# Fitting a minibinder to a cytochrome c surface

How can a small helical protein cover greasy side chains while satisfying the charged and polar groups among them? That is the problem at this site on a cytochrome c domain-containing protein from Nitrosomonadales, where tryptophans and isoleucines lie beside histidines, arginines and glutamates.

Target sequence: MNAALPAPSPESIAARKLDPEKIKHGAAVYGKNCASCHGPNGEAMTNWREQGADGRYPPPPLDGSAHAWHHSTATLERMIREGSPDGGMPAWNGKLSDQEIGDVIVWIKTLWPDEIYDIWYKEIEGKQK

Starting binder, 63 residues: VKKKKLSRSRLRDYILEDIEFYRKLFNEKEFYGGNGFLWDYEDIEEEYRTIARIYRKYFGEEL

Modelled complex:
């Protein structure tokens, strides 16, 4: 059982004005490319805050339970394009198109509870220029 | 049908866990000389500052 965070309703998702076709496409791209590391629902592995045997941190959750929502859309795009400096998150530039990267982020946003999404929208996304 | 909500106290706890994790990463980078981090020092510090501002705004508590 993995129901730690309340999932947003379809009505809540619609109110966010996220494109349903981008959500659908993003889900497919995520399942193919991201779920093996971040979990099928963005939940990550247990103990993701602990370094592994190689000294690296495992992939973090994307489902709003951790710091993924601390970033603007633009910052999330950059992180996916460039990967992490140590290579633990691979760079996806050249492997996924800009549209695929954008659509994955649209789907990831649908994982966030309303309370988190609203703060993110107002305090992070809404404050970037 | 009643929907589950993320309570104010659960939201606060998630944010505090992230703040604690940022502090851990910052201390480890200084201790290890930069190895083993997911982001550079400047990115970690900016993320911490952002979430600390949000925490103070929404919960009004000292960190």
């Amino acid at each position: 059982m993995n129901a730690a965070l309340p999932a947003p309703s379809p009505e809540s998702i619609a109110a966010r004005k996220l494109d349903p076709e981008k959500i659908k496409h993003g889900a497919a791209v995520y399942g193919k490319n991201c779920a093996s590391c971040h979990g099928p629902n963005g939940e990550a592995m247990t103990n993701w805050r602990e370094q592994g045997a190689d000294g690296r941190y495992p992939p973090p959750p994307l489902d709003g339970s951790a710091h993924a929502w601390h970033h603007s859309t633009a910052t999330l795009e950059r992180m996916i394009r460039e990967g992490s400096p140590d290579g633990g998150m691979p760079a996806w530039n050249g492997k996924l198109s800009d549209q695929e990267i954008g659509d994955v982020i649209v789907w990831i946003k649908t994982l966030w509870p309303d309370e988190i999404y609203d703060i993110w929208y107002k305090e992070i996304e809404g404050k970037q220029k | 049908v009643k929907k589950k909500k993320l309570s104010r106290s659960r939201l606060r706890d998630y944010i505090l866990e992230d703040i604690e994790f940022y502090r851990k990463l910052f201390n480890e980078k200084e201790f290890y000389g930069g190895n083993g981090f997911l982001w550079d020092y400047e990115d970690i510090e900016e993320e911490y500052r952002t979430i600390a501002r949000i925490y103070r705004k929404y919960f009004g508590e000292e960190l």

All structures and binding effects here are computed, not measured, and may be mistaken. Each variant is made from and compared with the current lead, the best design so far. Edited residues always belong to the binder.

## 1. Positions 1 and 5

What follows from glutamine in place of Val1, which has no steady target contact, and histidine in place of Lys5, which grazes target Pro6 and Glu115?

Prediction: The pair is predicted to be advantageous and becomes the current lead. Gln1 stays free, while His5 hydrogen-bonds to target Glu115. That bond may help, as may new contacts from binder Asn35 and Phe37.

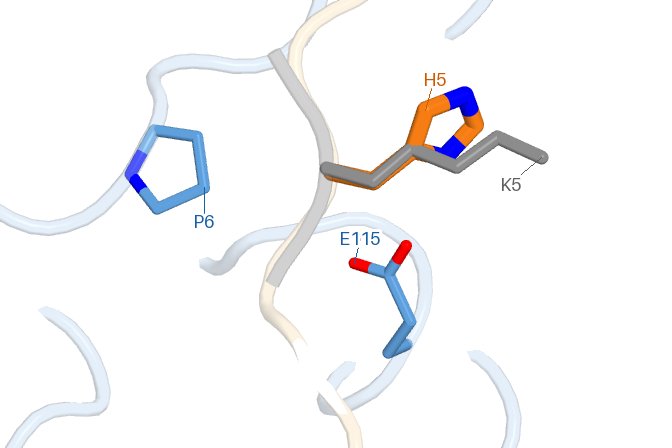
Histidine (orange) in place of Lys5 (gray), with target Pro6 and Glu115 (blue). In every panel, a dashed line is a polar contact in that particular model; the description keeps to bonds found in a majority of the models.

## 2. Positions 18 and 24

Binder Asp18 forms a salt bridge with target Arg49 and hydrogen bonds with His67 and His70; binder Lys24 bonds to Arg49's backbone and pairs with target Glu50. What if glutamate stands in place of each?

Prediction: This is a poorer predicted binder. Glu18 keeps the salt bridge but loses both hydrogen bonds, and Glu24 disengages, plausibly repelled by target Glu50.

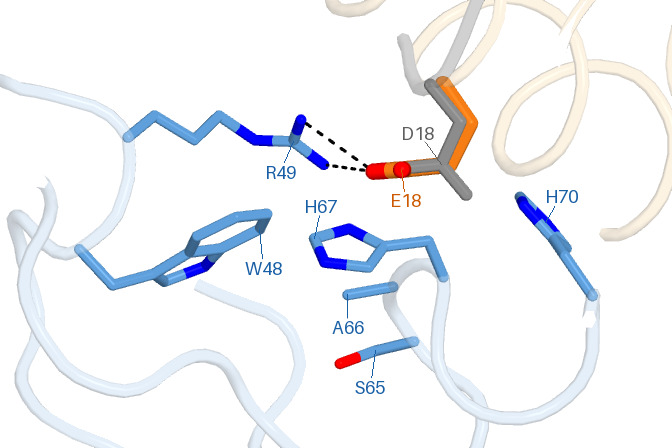
Glutamate in place of Asp18, with target Arg49, His67 and His70.

## 3. Positions 6 and 18

Binder Leu6 nestles against target Pro6, Pro113, Glu115 and Ile116. How does arginine fare in place of it, with tryptophan in place of Asp18, the partner of target Arg49?

Prediction: The edits are predicted to be severely damaging. Arg6 loses the whole patch, including a backbone hydrogen bond to target Glu115. Trp18 lies against target Trp48 and nearby histidines but cannot form the salt bridge. Either loss could contribute.

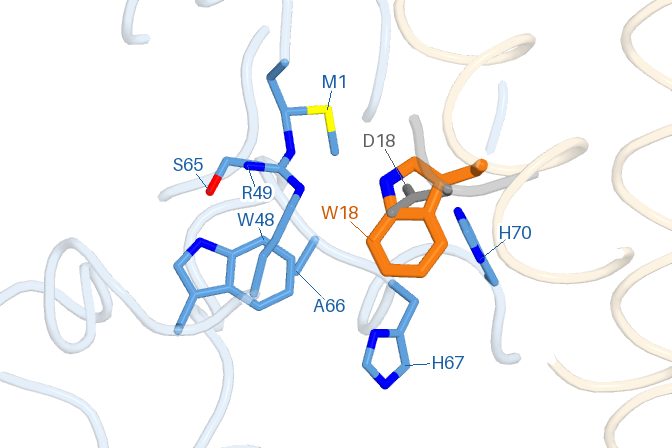
Tryptophan in place of Asp18, with target Trp48, Arg49, His67 and His70.

## 4. Positions 1, 14 and 17

Consider arginine in place of the free Gln1, histidine in place of Tyr14, which rests on target Leu5 and Ser65, and tryptophan in place of Glu17, which pairs with target Arg49. What happens?

Prediction: Together they are predicted to destabilize the complex. Neither Arg1 nor His14 holds a contact, and Trp17 trades the salt bridge for packing on target Met1 and Arg49. Lost packing at position 14 is one possible cause.

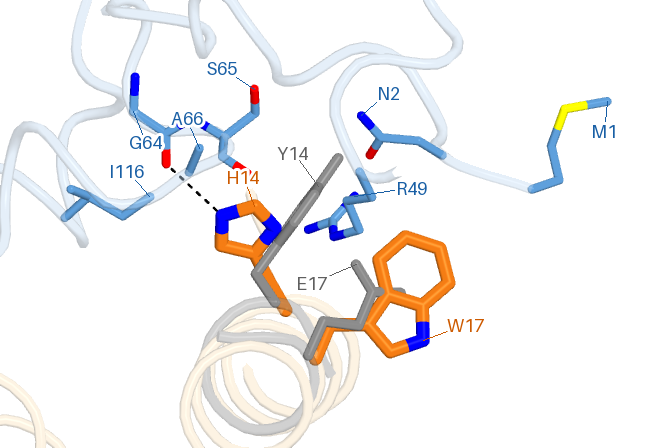
Histidine in place of Tyr14 and tryptophan in place of Glu17, with target Met1, Arg49 and Ser65.

## 5. Positions 17 and 28

Binder Glu17 pairs with target Arg49, and binder Glu28 hydrogen-bonds to target Tyr57. What about alanine in place of Glu17 and tyrosine in place of Glu28?

Prediction: Both together are predicted to be tolerated, leaving the current lead in place. Ala17 only brushes target Arg49 and Tyr28 finds no partner, suggesting that both polar links are dispensable.

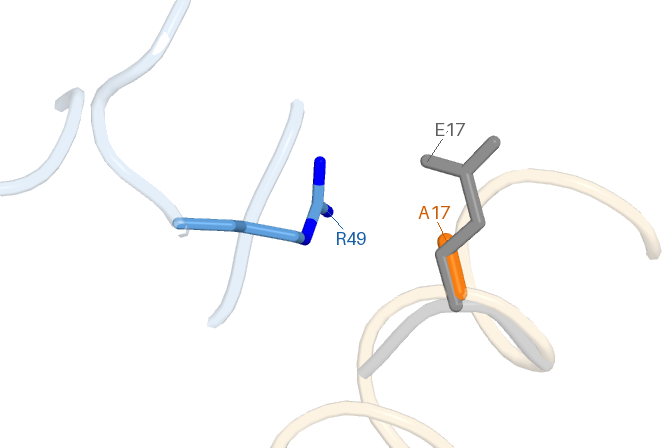
Alanine in place of Glu17, with target Arg49.

## 6. Positions 18, 47 and 51

This variant has alanine in place of Asp18, tyrosine in place of Glu47 and methionine in place of Ile51. The originals respectively pair with target Arg49, bond to His71, and cover Trp69 and His70. How does it compare?

Prediction: It is an equally good predicted binder and is not kept. Ala18 gives up its polar network, Tyr47 keeps the bond while adding contact with target His70, and Met51 covers the same residues. The added packing may offset the loss.

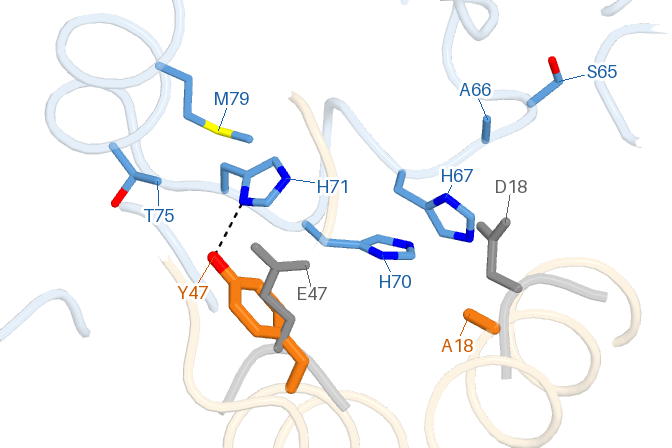
Alanine in place of Asp18 and tyrosine in place of Glu47, with target His67, His70 and His71.

## 7. Positions 14 and 47

What comes of leucine in place of Tyr14, which touches target Leu5 and Ser65, and glutamine in place of Glu47, which bonds to target His71?

Prediction: The edits are predicted to stabilize the complex, giving a new current lead. The binder shifts, with Leu14 touching only target Ser65 and Gln47 resting on His71 without the bond. Contacts alone do not explain the gain.

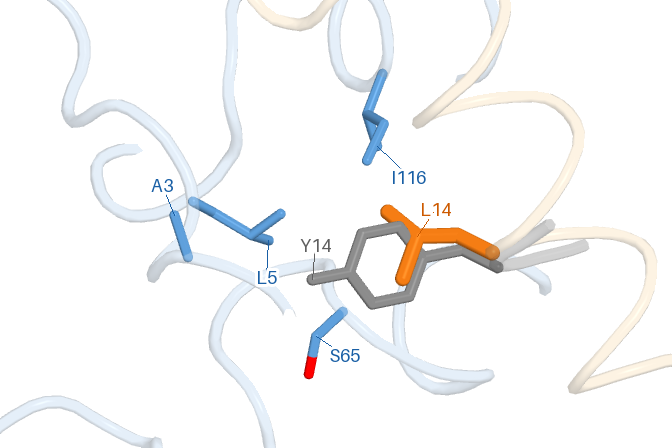
Leucine in place of Tyr14, with target Leu5 and Ser65.

## 8. Positions 28 and 31

Binder Glu28 bonds to target Tyr57, while binder Phe31 has no lasting contact. Does it matter if glutamine stands in place of Glu28 and lysine in place of Phe31?

Prediction: The swap is predicted to be harmless but no improvement, and is set aside. Gln28 bonds to target Gln51 and Tyr57, binder Lys24 loses its own bond to Tyr57, and Lys31 stays free. The bonding changes may cancel.

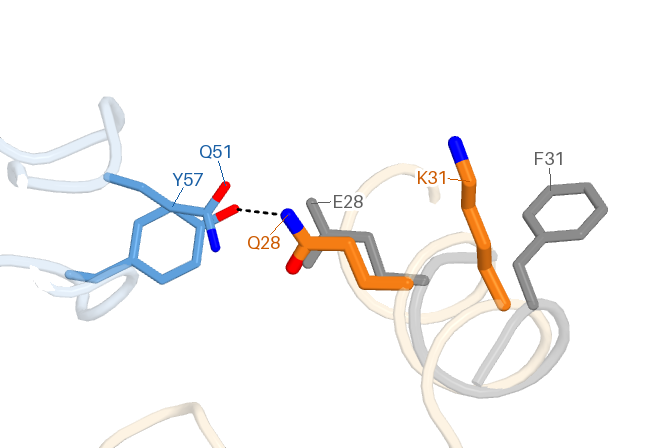
Glutamine in place of Glu28 and lysine in place of Phe31, with target Gln51 and Tyr57.

## 9. Positions 11, 28 and 50

What about proline in place of Leu11, isoleucine in place of Glu28 and serine in place of Thr50? The originals meet target Ile116, Tyr57 and Ile124, respectively.

Prediction: The result is a far poorer predicted binder. All three contacts vanish, the binder moves, and its Leu6 loses target Pro6 and Pro113. Proline, unable to donate a backbone hydrogen bond, may distort the first helix.

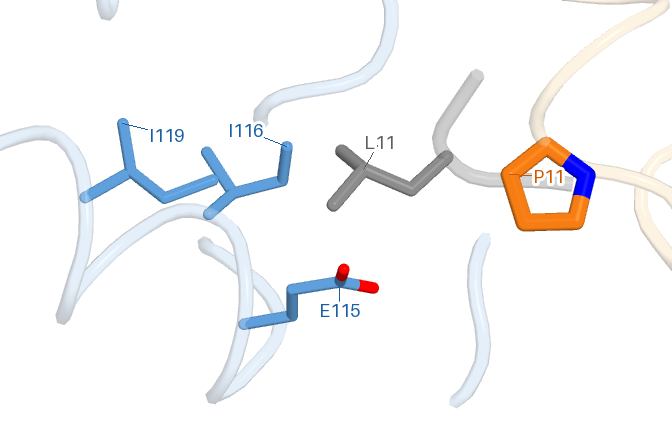
Proline in place of Leu11, with target Glu115, Ile116 and Ile119.

## 10. Positions 18, 51 and 54

Binder Asp18 pairs with target Arg49, Ile51 covers target Trp69 and His70, and Ile54 meets target Ile119, Glu123 and Ile124. What follows from serine in place of Asp18, leucine in place of Ile51 and threonine in place of Ile54?

Prediction: The combination is predicted to be harmful. The binder shifts; Leu51 keeps its partners, but Ser18 and Thr54 hardly reach the target. Since a variant with Ala18 holds level, the smaller, more polar Thr54 is a reasonable suspect.

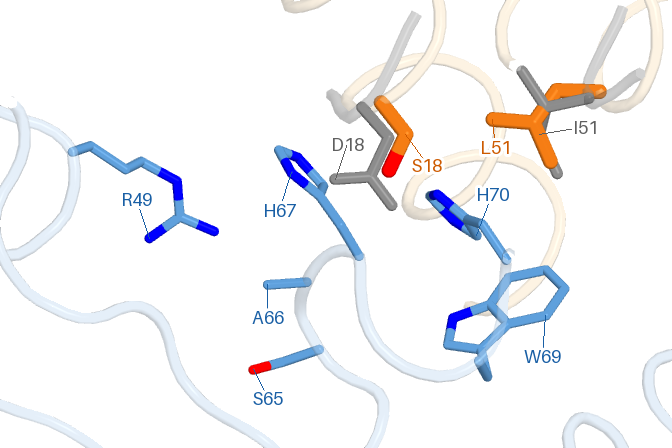
Serine in place of Asp18 and leucine in place of Ile51, with target Arg49, Trp69 and His70.

## 11. Positions 53 and 54

Binder Arg53 holds target Glu123 by a salt bridge and a bond to its backbone, and binder Ile54 lies on target Ile119 and Ile124. What happens with lysine in place of Arg53 and glutamate in place of Ile54?

Prediction: The pair is predicted to destabilize the complex greatly. Lys53 lets go, and binder Tyr58 loses target Glu123 too. Glu54 abandons the isoleucines and sits near Glu123, probably exchanging hydrophobic burial for repulsion.

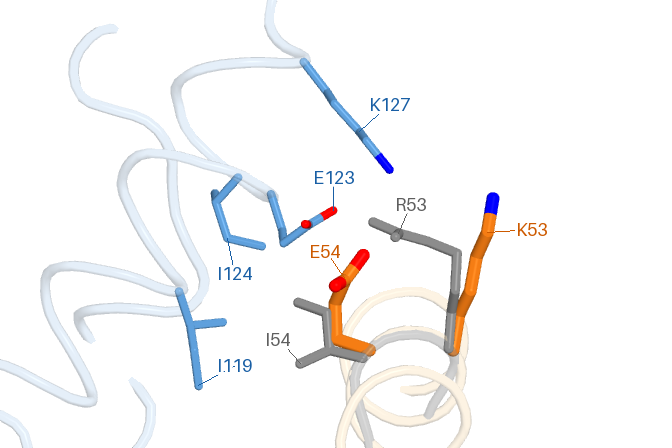
Lysine in place of Arg53 and glutamate in place of Ile54, with target Ile119, Glu123 and Ile124.

## 12. Positions 21 and 47

Binder Phe21 lies against target Trp48, Arg49 and Tyr57, and binder Gln47 against target His71. How do aspartate in place of Phe21 and isoleucine in place of Gln47 fare?

Prediction: They are predicted to be tolerated, without displacing the current lead. Ile47 makes only glancing contact. Asp21 pairs with target Arg49 and bonds to His67, which may repay the lost aromatic packing.

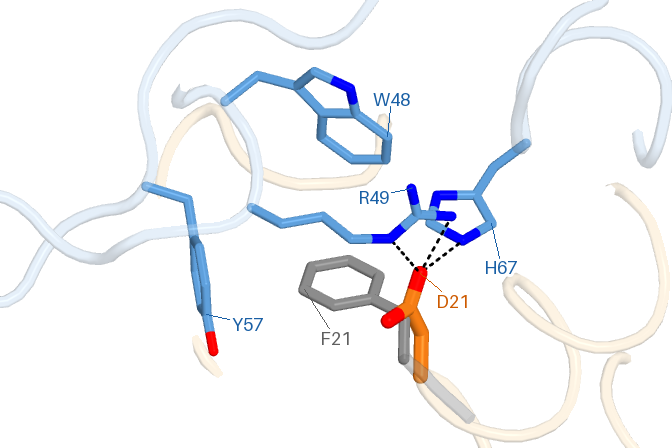
Aspartate in place of Phe21, with target Trp48, Arg49, Tyr57 and His67.

## 13. Positions 5, 47 and 50

Take arginine in place of His5, asparagine in place of Gln47 and tryptophan in place of Thr50. The originals now skim target Pro6 and Glu115, rest on His71 and touch Ile124, respectively. What changes?

Prediction: This is neither a better nor a poorer predicted binder, so the current lead stays. Arg5 pairs with target Glu115, Asn47 bonds to target Lys129, and Trp50 spreads over target Ile124, Lys127 and Lys129. Contacts near the target's possibly mobile end may be worth little.

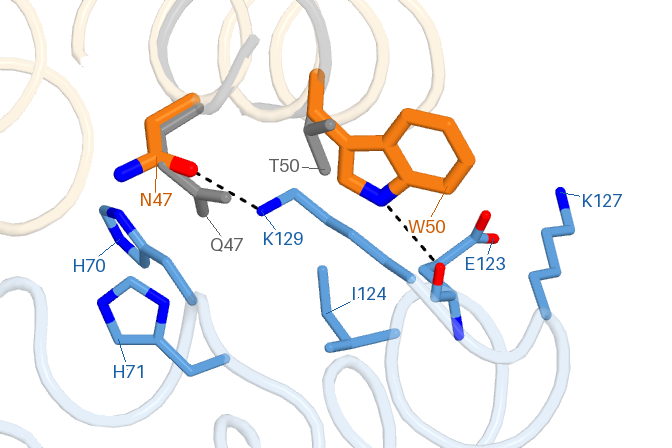
Asparagine in place of Gln47 and tryptophan in place of Thr50, with target His71, Ile124, Lys127 and Lys129.

## 14. Positions 4, 17 and 38

What results from methionine in place of Lys4, which touches target Pro6; arginine in place of Glu17, which pairs with target Arg49; and glycine in place of Leu38, which grazes target Ser84 and Asp86?

Prediction: The trio is predicted to be helpful and becomes the current lead. Met4 keeps its contact, and Arg17 lies against target Arg49 despite their like charges. Flexible Gly38 may let its loop settle: binder Gly36 gains a backbone bond to target Tyr57, and binder Phe37 reaches target His67. No edit can be credited alone.

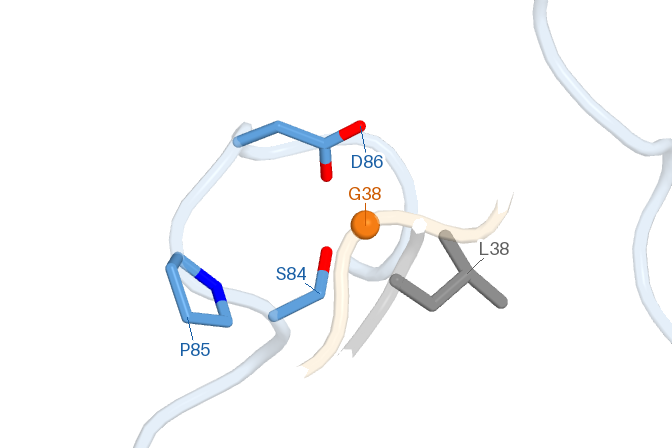
Glycine in place of Leu38, with target Ser84, Pro85 and Asp86.

## 15. Positions 10, 39 and 47

Binder Arg10 bonds to the backbone of target Ala3 and Ala4, Trp39 covers target Met79, Gly83, Ser84, Pro85 and Met89, and Gln47 touches target His71. What about glutamate in place of Arg10, methionine in place of Trp39 and histidine in place of Gln47?

Prediction: The set is predicted to be damaging. The binder shifts, Glu10 detaches, and Met39 touches only target His71, to which His47 bonds. Losing arginine's hydrogen-bond donors and the broad indole ring likely outweighs that bond.

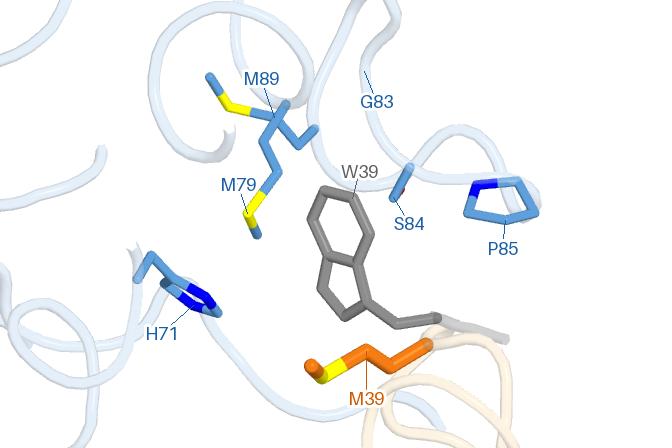
Methionine in place of Trp39, with target His71, Met79, Pro85 and Met89.

## 16. Positions 15 and 21

Binder Ile15 sits on target Trp69, and binder Phe21 on target Trp48, Arg49, Tyr57 and His67. What follows from leucine in place of Ile15 and asparagine in place of Phe21?

Prediction: The pair is predicted to be very harmful. Leu15 keeps its partner, but Asn21 scarcely reaches target Arg49, and binder Leu11 and Asp18 lose packing. Unlike aspartate, neutral asparagine offers no salt bridge to replace the ring, which may explain the difference.

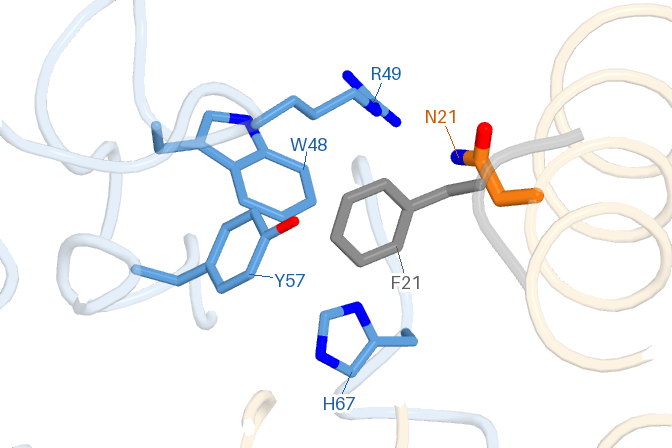
Asparagine in place of Phe21, with target Trp48, Arg49, Tyr57 and His67.

## 17. Positions 15 and 37

What if tryptophan stands in place of both Ile15, on target Trp69, and Phe37, on target Tyr57 and His67?

Prediction: This is a poorer predicted binder. Trp15 adds target Ile119, and Trp37 exchanges target Tyr57 for Pro60. Binder Arg10, Asp18 and Trp39 each lose a contact, hinting that the larger rings disturb the fit.

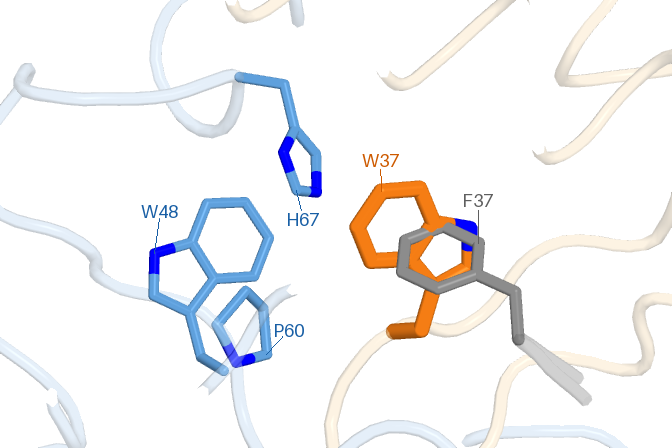
Tryptophan in place of Phe37, the old binder overlaid on the new pose, with target Trp48, Pro60 and His67.

## What does this target want from a binder?

The best design is variant 14, which also carries the edits of variants 1 and 7. It is a much better predicted binder than the start, with a confidently modelled interface.

Final sequence: QKKMHLSRSRLRDLILRDIEFYRKLFNEKEFYGGNGFGWDYEDIEEQYRTIARIYRKYFGEEL

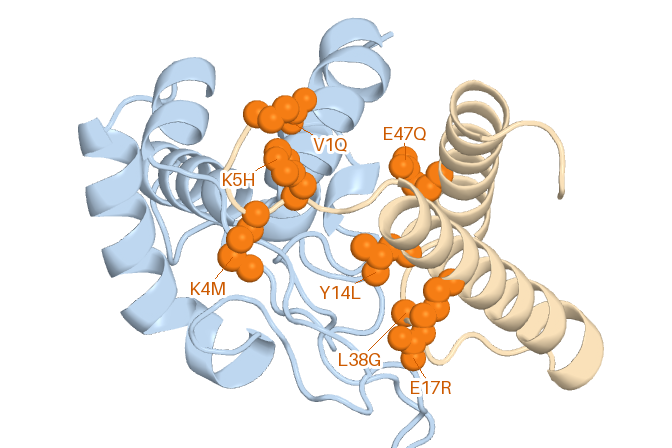
The final complex, with the target pale blue, the binder pale orange and changed side chains as orange spheres.

Because edits come in groups, advice on single positions is inference. The predictions favor aliphatic side chains at binder positions 6, 11, 15, 51 and 54, covering target Pro113, Ile116, Trp69, Ile119 and Ile124. They also favor leucine at 14 and a binder loop with Phe37, Gly38 and Trp39, the tryptophan lying on target Met79 and Pro85.

Among polar contacts, they favor binder Arg10 at the target's N-terminal backbone and binder Arg53 at target Glu123. Near target Arg49, they favor keeping binder Lys24, a phenyl ring or aspartate at 21, and aspartate at 18, though alanine there is tolerated alongside other edits. Positions 17, 28 and 47 appear more permissive.

The predictions argue against proline in the first helix, charge at 6, polar residues at 54, neutral asparagine at 21, and extra bulk at 15 and 37 together.